Substitutions in a minibinder against a bacterial PBP domain-containing protein

Target, a bacterial PBP domain-containing protein: MNRFVNWMVLSAGLWWAVPTVAADFVVVVNPEVAISGLTKDDLKRIYQGEKTEWPGDGAIVPFDQDAGSPLRAAFSKEVLGTTVAEVQTFWINKKMTGGLTGPKVFRSSTLVKKFVARTPGAIAYLAADEVDDTVKVVAVSGL

Starting minibinder: MSPYERKYLKLKKKLAKAKSPAERKRLLQQMLLYAALGIQWANIVDEETYEENEKAARRFDQYVKEVREALKEYE

Computed backbone of the complex, before any changes:
Amino acid sequence: MNRFVNWMVLSAGLWWAVPTVAADFVVVVNPEVAISGLTKDDLKRIYQGEKTEWPGDGAIVPFDQDAGSPLRAAFSKEVLGTTVAEVQTFWINKKMTGGLTGPKVFRSSTLVKKFVARTPGAIAYLAADEVDDTVKVVAVSGL
Amino acid sequence: MSPYERKYLKLKKKLAKAKSPAERKRLLQQMLLYAALGIQWANIVDEETYEENEKAARRFDQYVKEVREALKEYE
């Protein structure tokens, strides 16, 4: 029994040290958004329409990557715990029951970046190599 | 005109002729679904279609509001 516990501890320690998160995205906001960090739960609440205002009364304007994008799939899995198809069904139902509209969906990361840069209150996600000084990176705890 | 709007308007014509409360409710629910699908389609931003999609989104949003208001009669 003690030998198995020691092996499990070593395996758990090695497994813990290995990054298992396949998140390829960096969260970005419009440069005028005052925050520098979010929790994963805050981010989920933003993308489910439950958190709609930044501290200081600015509206949050969430953007999504294209439905076929690997970044979209990664974001939906890591932040929302769901598939892209399930997110699409979620917003159909929200529109039908409460009139709520989901995030605008952009056909390319170039468009996402462009619209984040010019839209007050905007938030989105990009690959790290797509980020430049037109957008502001936000640290997300729990990712 | 998108296929979602075409189906919505066809259902609206049927609604104008429907008398049964059950049939009217069913038609309104179908109209709501097609309006919601239309918004999801129009919510895609493409460089070439952005302005046209924004106009369509406003029309579908108005359809949703009208149908949801009408459905209150059947709660």

All structures and effects on binding described here were computed with a structure prediction model, and none were measured.

1. M1E/I44V left predicted binding unchanged, so the starting design remained the parent sequence. Binder position 1 had no lasting contact with the target as either residue. In a binder loop, I44 had rested against target R107, and valine kept that contact while also meeting target V105. Both side chains are hydrophobic and beta-branched, which probably made the exchange easy.

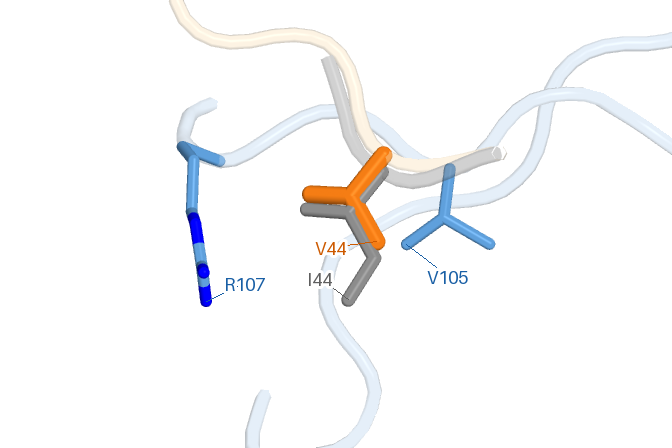
Close-up of I44V with target V105 and R107, with the old side chain in gray, the new one in orange and target residues in blue. These views use one predicted model apiece and draw its polar contacts as dashes; a bond that most other predictions lack is treated as absent in the text.

2. E54Q was predicted to be harmless, and the parent sequence stayed. E54, in the binder's third helix, had formed a salt bridge with K104 on a target strand. Glutamine has nearly the same shape without the charge, and it accepted a hydrogen bond from that lysine instead.

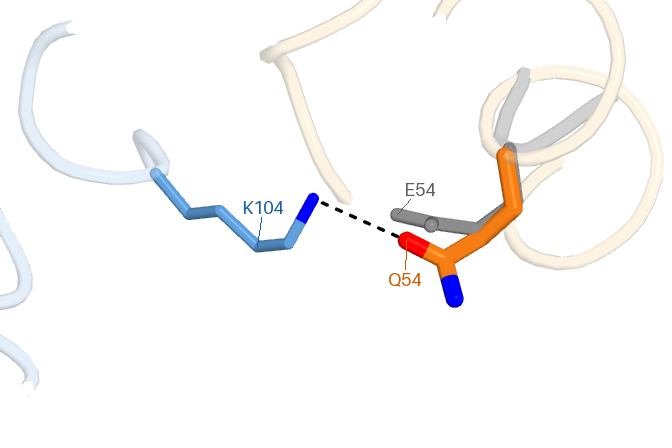
Binder substitution E54Q beside target K104.

3. With L32A, predicted affinity fell sharply, and the mutant was dropped. L32, in the binder's second helix, had lain against M96 on a target helix, whereas alanine only grazed it. Methionine offers a flexible, nonpolar surface, and a lone methyl group was probably too short to cover it.

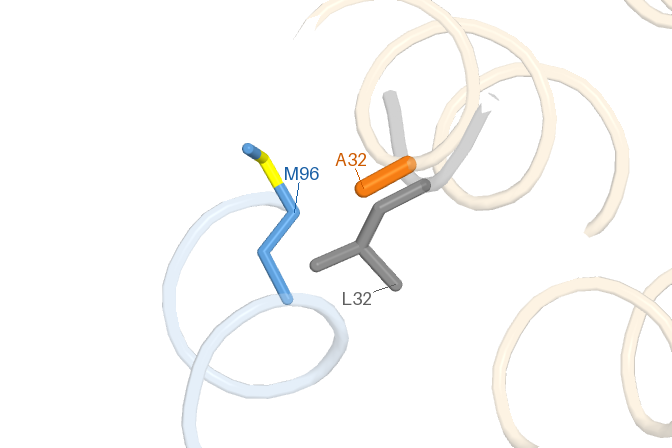
Binder substitution L32A beside target M96.

4. D46N ranked level with the parent sequence and was not adopted. Like the aspartate, asparagine at this binder loop position sat against target R107, which suggested that a negative charge was not required. Neighboring binder V45 lost its contact with target F115 at no apparent cost.

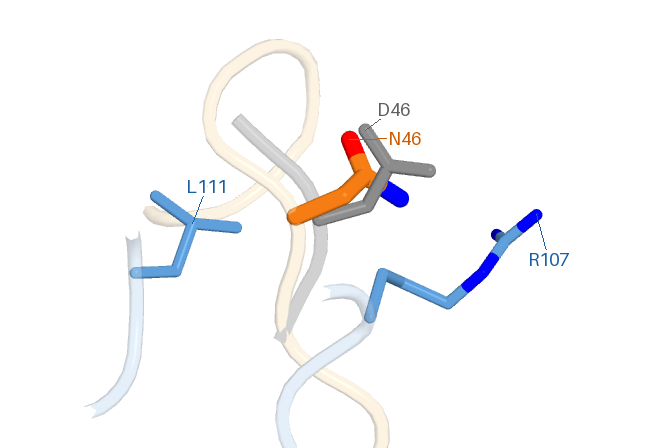
Binder substitution D46N with target R107 and L111.

5. Predicted affinity decreased for Q40M/R68M, which was set aside. Binder Q40, in the second helix, had touched target Q88 and I92 and hydrogen-bonded to the Q88 backbone; methionine kept only the packing. Binder R68, in the third helix, had hydrogen-bonded to the backbone of target T97 and leaned on G98, while methionine merely brushed target K95 through G98. Methionine cannot donate a side-chain hydrogen bond, a plausible cause at either site, but the two effects could not be separated.

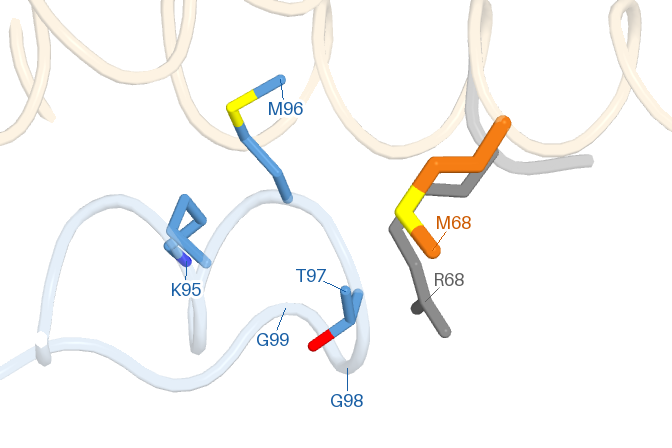
Binder substitution R68M with the target stretch from K95 to G99.

6. L33Y made no difference to predicted binding and was not kept. Binder L33, in the second helix, had contacted target M96, and the larger tyrosine reached target I92 as well. There seemed to be room for a ring on this nonpolar patch, though the extra contact brought no benefit.

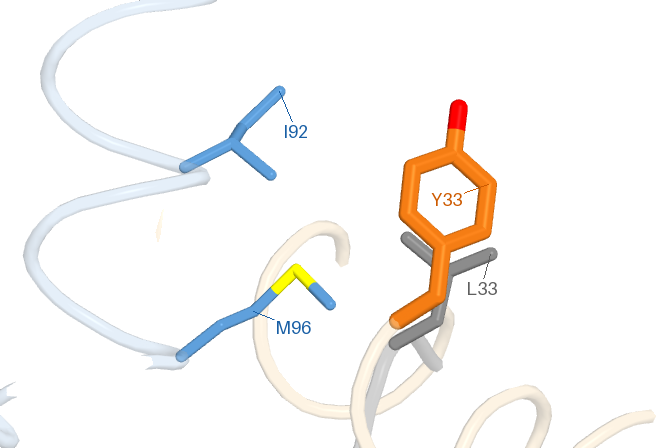
Binder substitution L33Y with target I92 and M96.

7. P3K/Y8F was predicted to be harmless, and the parent sequence stood. Both positions lay in the binder's first helix and did not engage the target before or after. Adding a charge and removing a hydroxyl group so far from the interface apparently mattered little.

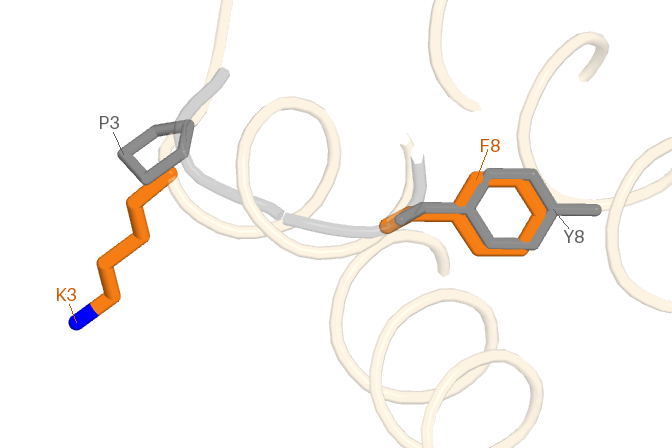
Binder substitutions P3K/Y8F, with no target residue near enough to be drawn.

8. D46A ranked far worse and was discarded. Where binder D46 had rested against target R107, alanine made only glancing contact with R107 and L111. Binder V45 again lost target F115, but that had also happened with the tolerated D46N and was unlikely to be the main cause. Together, the two mutants suggested that position 46 needed the reach or polarity shared by aspartate and asparagine.

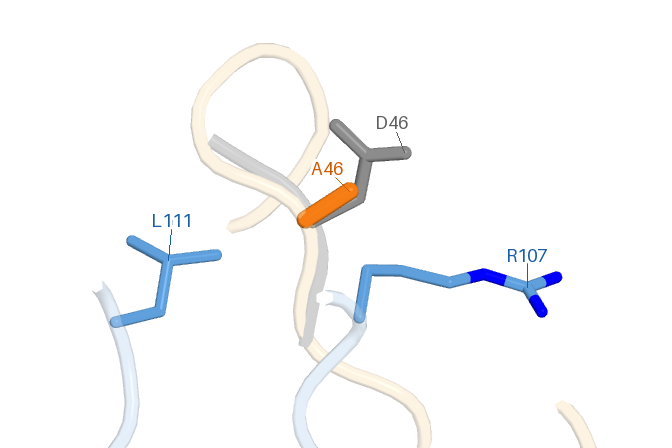
Binder substitution D46A with target R107 and L111.

9. Predicted binding was reduced by L33M/R68Y, so neither substitution was carried forward. Methionine at binder position 33 still met target M96. Tyrosine at 68 lay against target T97 and G98 but lacked the arginine's hydrogen bond to the T97 backbone, and binder V45 came away from target F115. Both mutants that replaced R68 had now ranked worse, hinting that its reach to the backbone mattered, although each carried a second substitution.

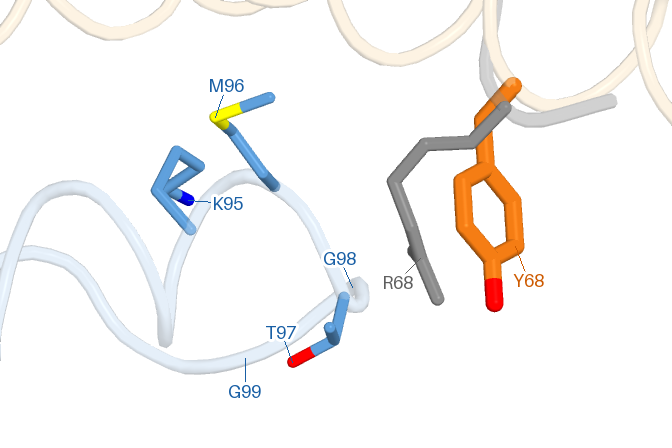
Binder substitution R68Y with target residues K95 to G99.

10. For D46N/D61H, predicted affinity dropped steeply, and the parent sequence was retained. Binder N46 still touched target R107. Binder D61, in the third helix, had formed a salt bridge with target K95, whereas histidine only skimmed target T101. Elsewhere, binder Q40 lost its hydrogen bond and packing with target Q88, and binder N43 lost its hydrogen bond to the target G102 backbone. New contacts, from N43 to target K104 and from binder R68 to target T97, did not compensate. Since D46N alone had been tolerated, D61H was the likely cause, perhaps because pairing with K95 helped seat the whole binder.

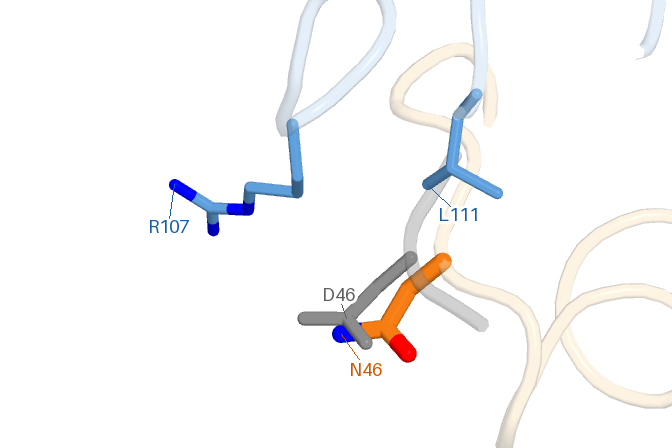
The D46N substitution of this mutant, with target R107 and L111.

11. M31L left predicted affinity where it was and was not adopted. Although it sat next to L32 in the binder's second helix, position 31 had no regular contact with the target as either residue. Adjacent helix positions point about 100 degrees apart, so neighbors can have very different roles.

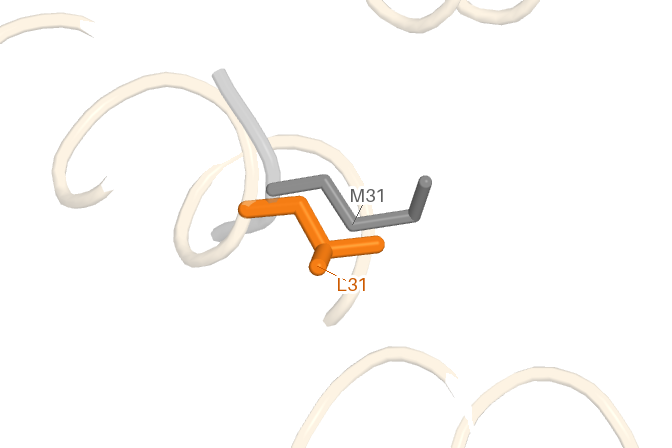
Binder substitution M31L, with no target residue within drawing range.

12. Y50W ranked about the same as the parent sequence, which stayed in place. In the binder's third helix, Y50 had hardly reached target F115. The larger tryptophan settled against that ring, but binder V45 lost its own contact with it. One nonpolar contact may simply have replaced another.

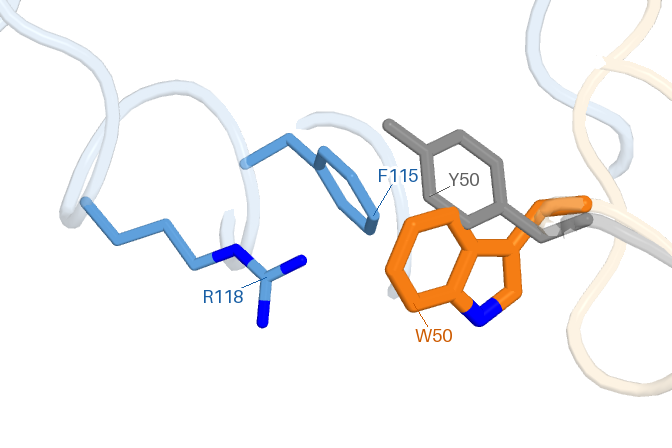
Binder substitution Y50W with target F115 and R118.

13. E54K was predicted to be harmless and was not taken forward. The salt bridge from binder position 54 to target K104 disappeared, and the new lysine found no stable partner on the target. With both charge removal and charge reversal tolerated, this bridge appeared to contribute little, possibly because flexible charged groups can turn toward water instead.

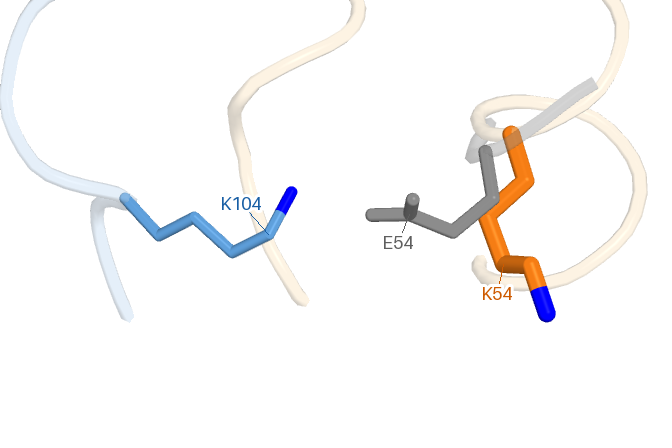
Binder substitution E54K beside target K104.

14. Predicted affinity rose with L37K/W41A, and this mutant became the parent sequence. Both positions lay in the binder's second helix. L37 had contacted target I92, and lysine did so too, as its hydrocarbon stem allows. Position 41 had no persistent target contact as tryptophan or alanine. The contacts therefore did not explain the gain, and neither substitution could be credited alone.

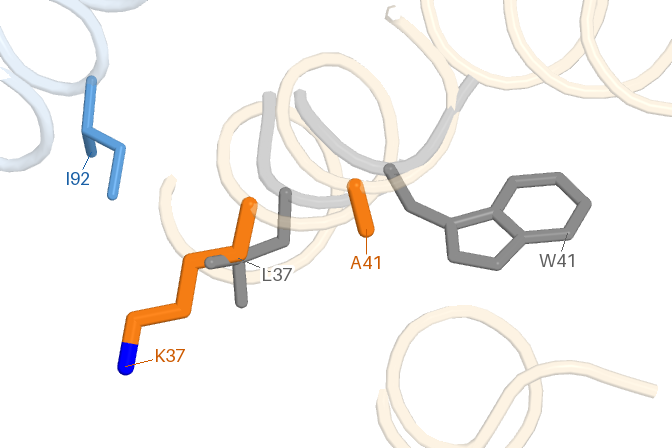
Binder substitutions L37K/W41A with target I92.

15. K37W was predicted to be harmful relative to the new parent sequence, so K37 stayed. Tryptophan still lay against target I92, and binder A36 gained a contact with the same residue. No lost contact accounted for the decline. The rigid indole may have fitted beside I92 less comfortably than a slim, flexible lysine.

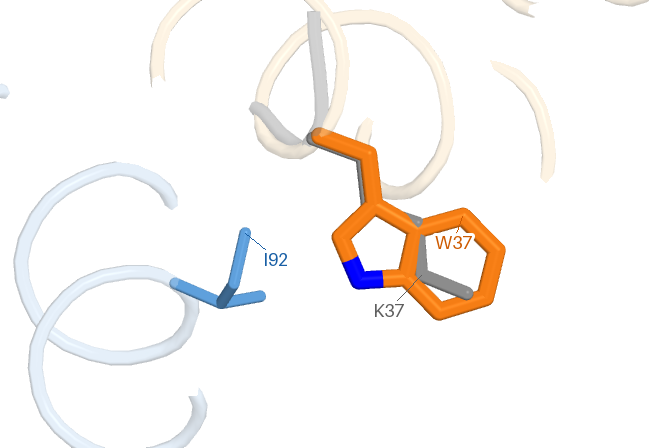
Binder substitution K37W beside target I92.

16. Predicted affinity decreased with A36P, which was rejected. Binder A36 had sat against target K95. Proline touched target I92, K95 and M96, and binder R68 gained packing with target T97, but binder L32 and L33 both lost M96. Proline lacks the backbone NH that a helix uses for hydrogen bonding, so it may have distorted the second helix and displaced the two leucines. The result agreed with L32A in pointing to the importance of covering M96.

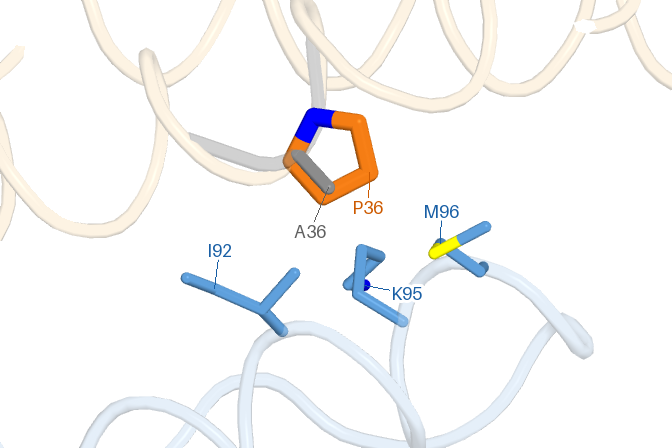
Binder substitution A36P with target I92, K95 and M96.

17. I39E improved predicted binding and joined L37K/W41A in the parent sequence. In the binder's second helix, I39 had leaned on target K95. Glutamate preserved that contact and added a hydrogen bond to T101 in a target loop. Binder A36 also gained contact with target I92, and binder N43 a hydrogen bond to target K104. A polar side chain probably suited the neighborhood of a lysine and a threonine better than isoleucine had.

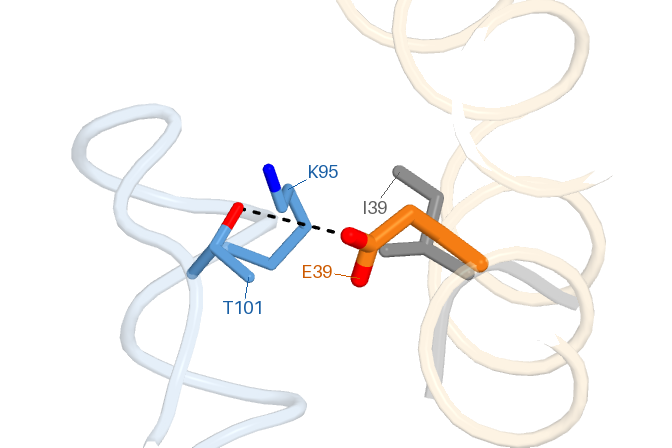
Binder substitution I39E with target K95 and T101.

18. With E47H, predicted binding was unchanged, and the parent sequence was kept. Glutamate and histidine at this binder loop position both made only marginal contact with target L111. The recently gained hydrogen bond from binder N43 to target K104 vanished, which suggested that it was dispensable.

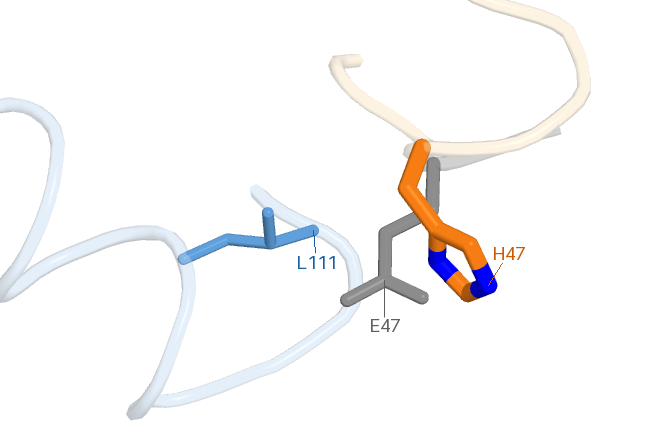
Binder substitution E47H beside target L111.

19. E39N/E47I ranked neither better nor worse and was not adopted. The shorter asparagine at binder position 39 lost the hydrogen bond to target T101 and only grazed T101 and K95. Isoleucine at 47 remained at the fringe of target L111. The benefit of I39E may thus have owed more to replacing isoleucine with a polar residue than to that particular hydrogen bond, although a compensating effect of E47I could not be excluded.

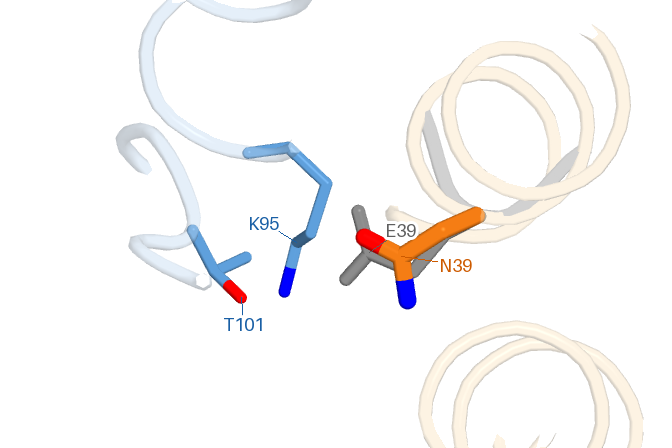
Binder substitution E39N with target K95 and T101.

The best design overall carried L37K/I39E/W41A. It ranked far better than the starting design, and its interface was predicted with confidence.

Final minibinder: MSPYERKYLKLKKKLAKAKSPAERKRLLQQMLLYAAKGEQAANIVDEETYEENEKAARRFDQYVKEVREALKEYE

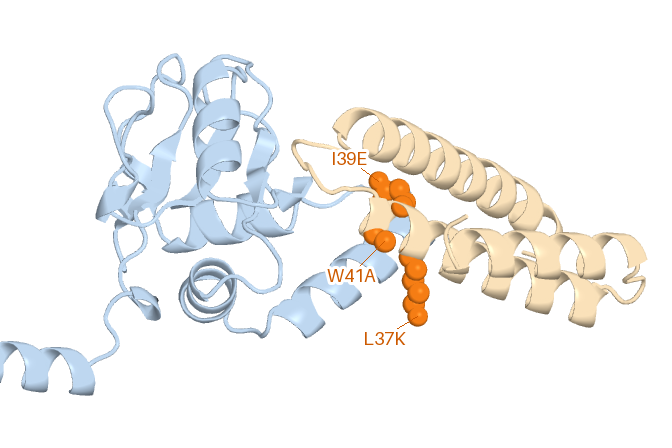
The whole final complex, with the target in pale blue, the binder in pale orange and side chains that differ from the start as orange spheres.

Against the target helix bearing I92, K95 and M96, the predictions favored a leucine-sized nonpolar side chain at binder position 32 to cover M96, supported by leucine or tyrosine at 33. They preferred alanine to proline at 36 and lysine to tryptophan at 37, with K37 having arrived alongside A41. Around target K95, they favored aspartate at binder position 61 for the salt bridge and a polar residue at 39, where glutamate had the clearest support. Binder V64 also rested on K95 but was never varied. Hydrogen bonds to the target backbone from binder Q40 and R68 appeared worth keeping, though neither position was tested alone.

Along the target strand, binder N43 and V45 paired backbone to backbone with target V105 and R107, and V45 also met target K104, F106 and F115; these two binder residues were likewise never varied. Beside target R107, the predictions accepted isoleucine or valine at binder position 44 and favored aspartate or asparagine at 46, with D46 forming a salt bridge in the final model. Binder positions 31, 47 and 54 were permissive, and larger rings at 33 or 50 added nothing. The substitutions the predictions argued against most strongly were alanine at 32 or 46 and, by inference, histidine at 61, followed by proline at 36 and tryptophan at 37.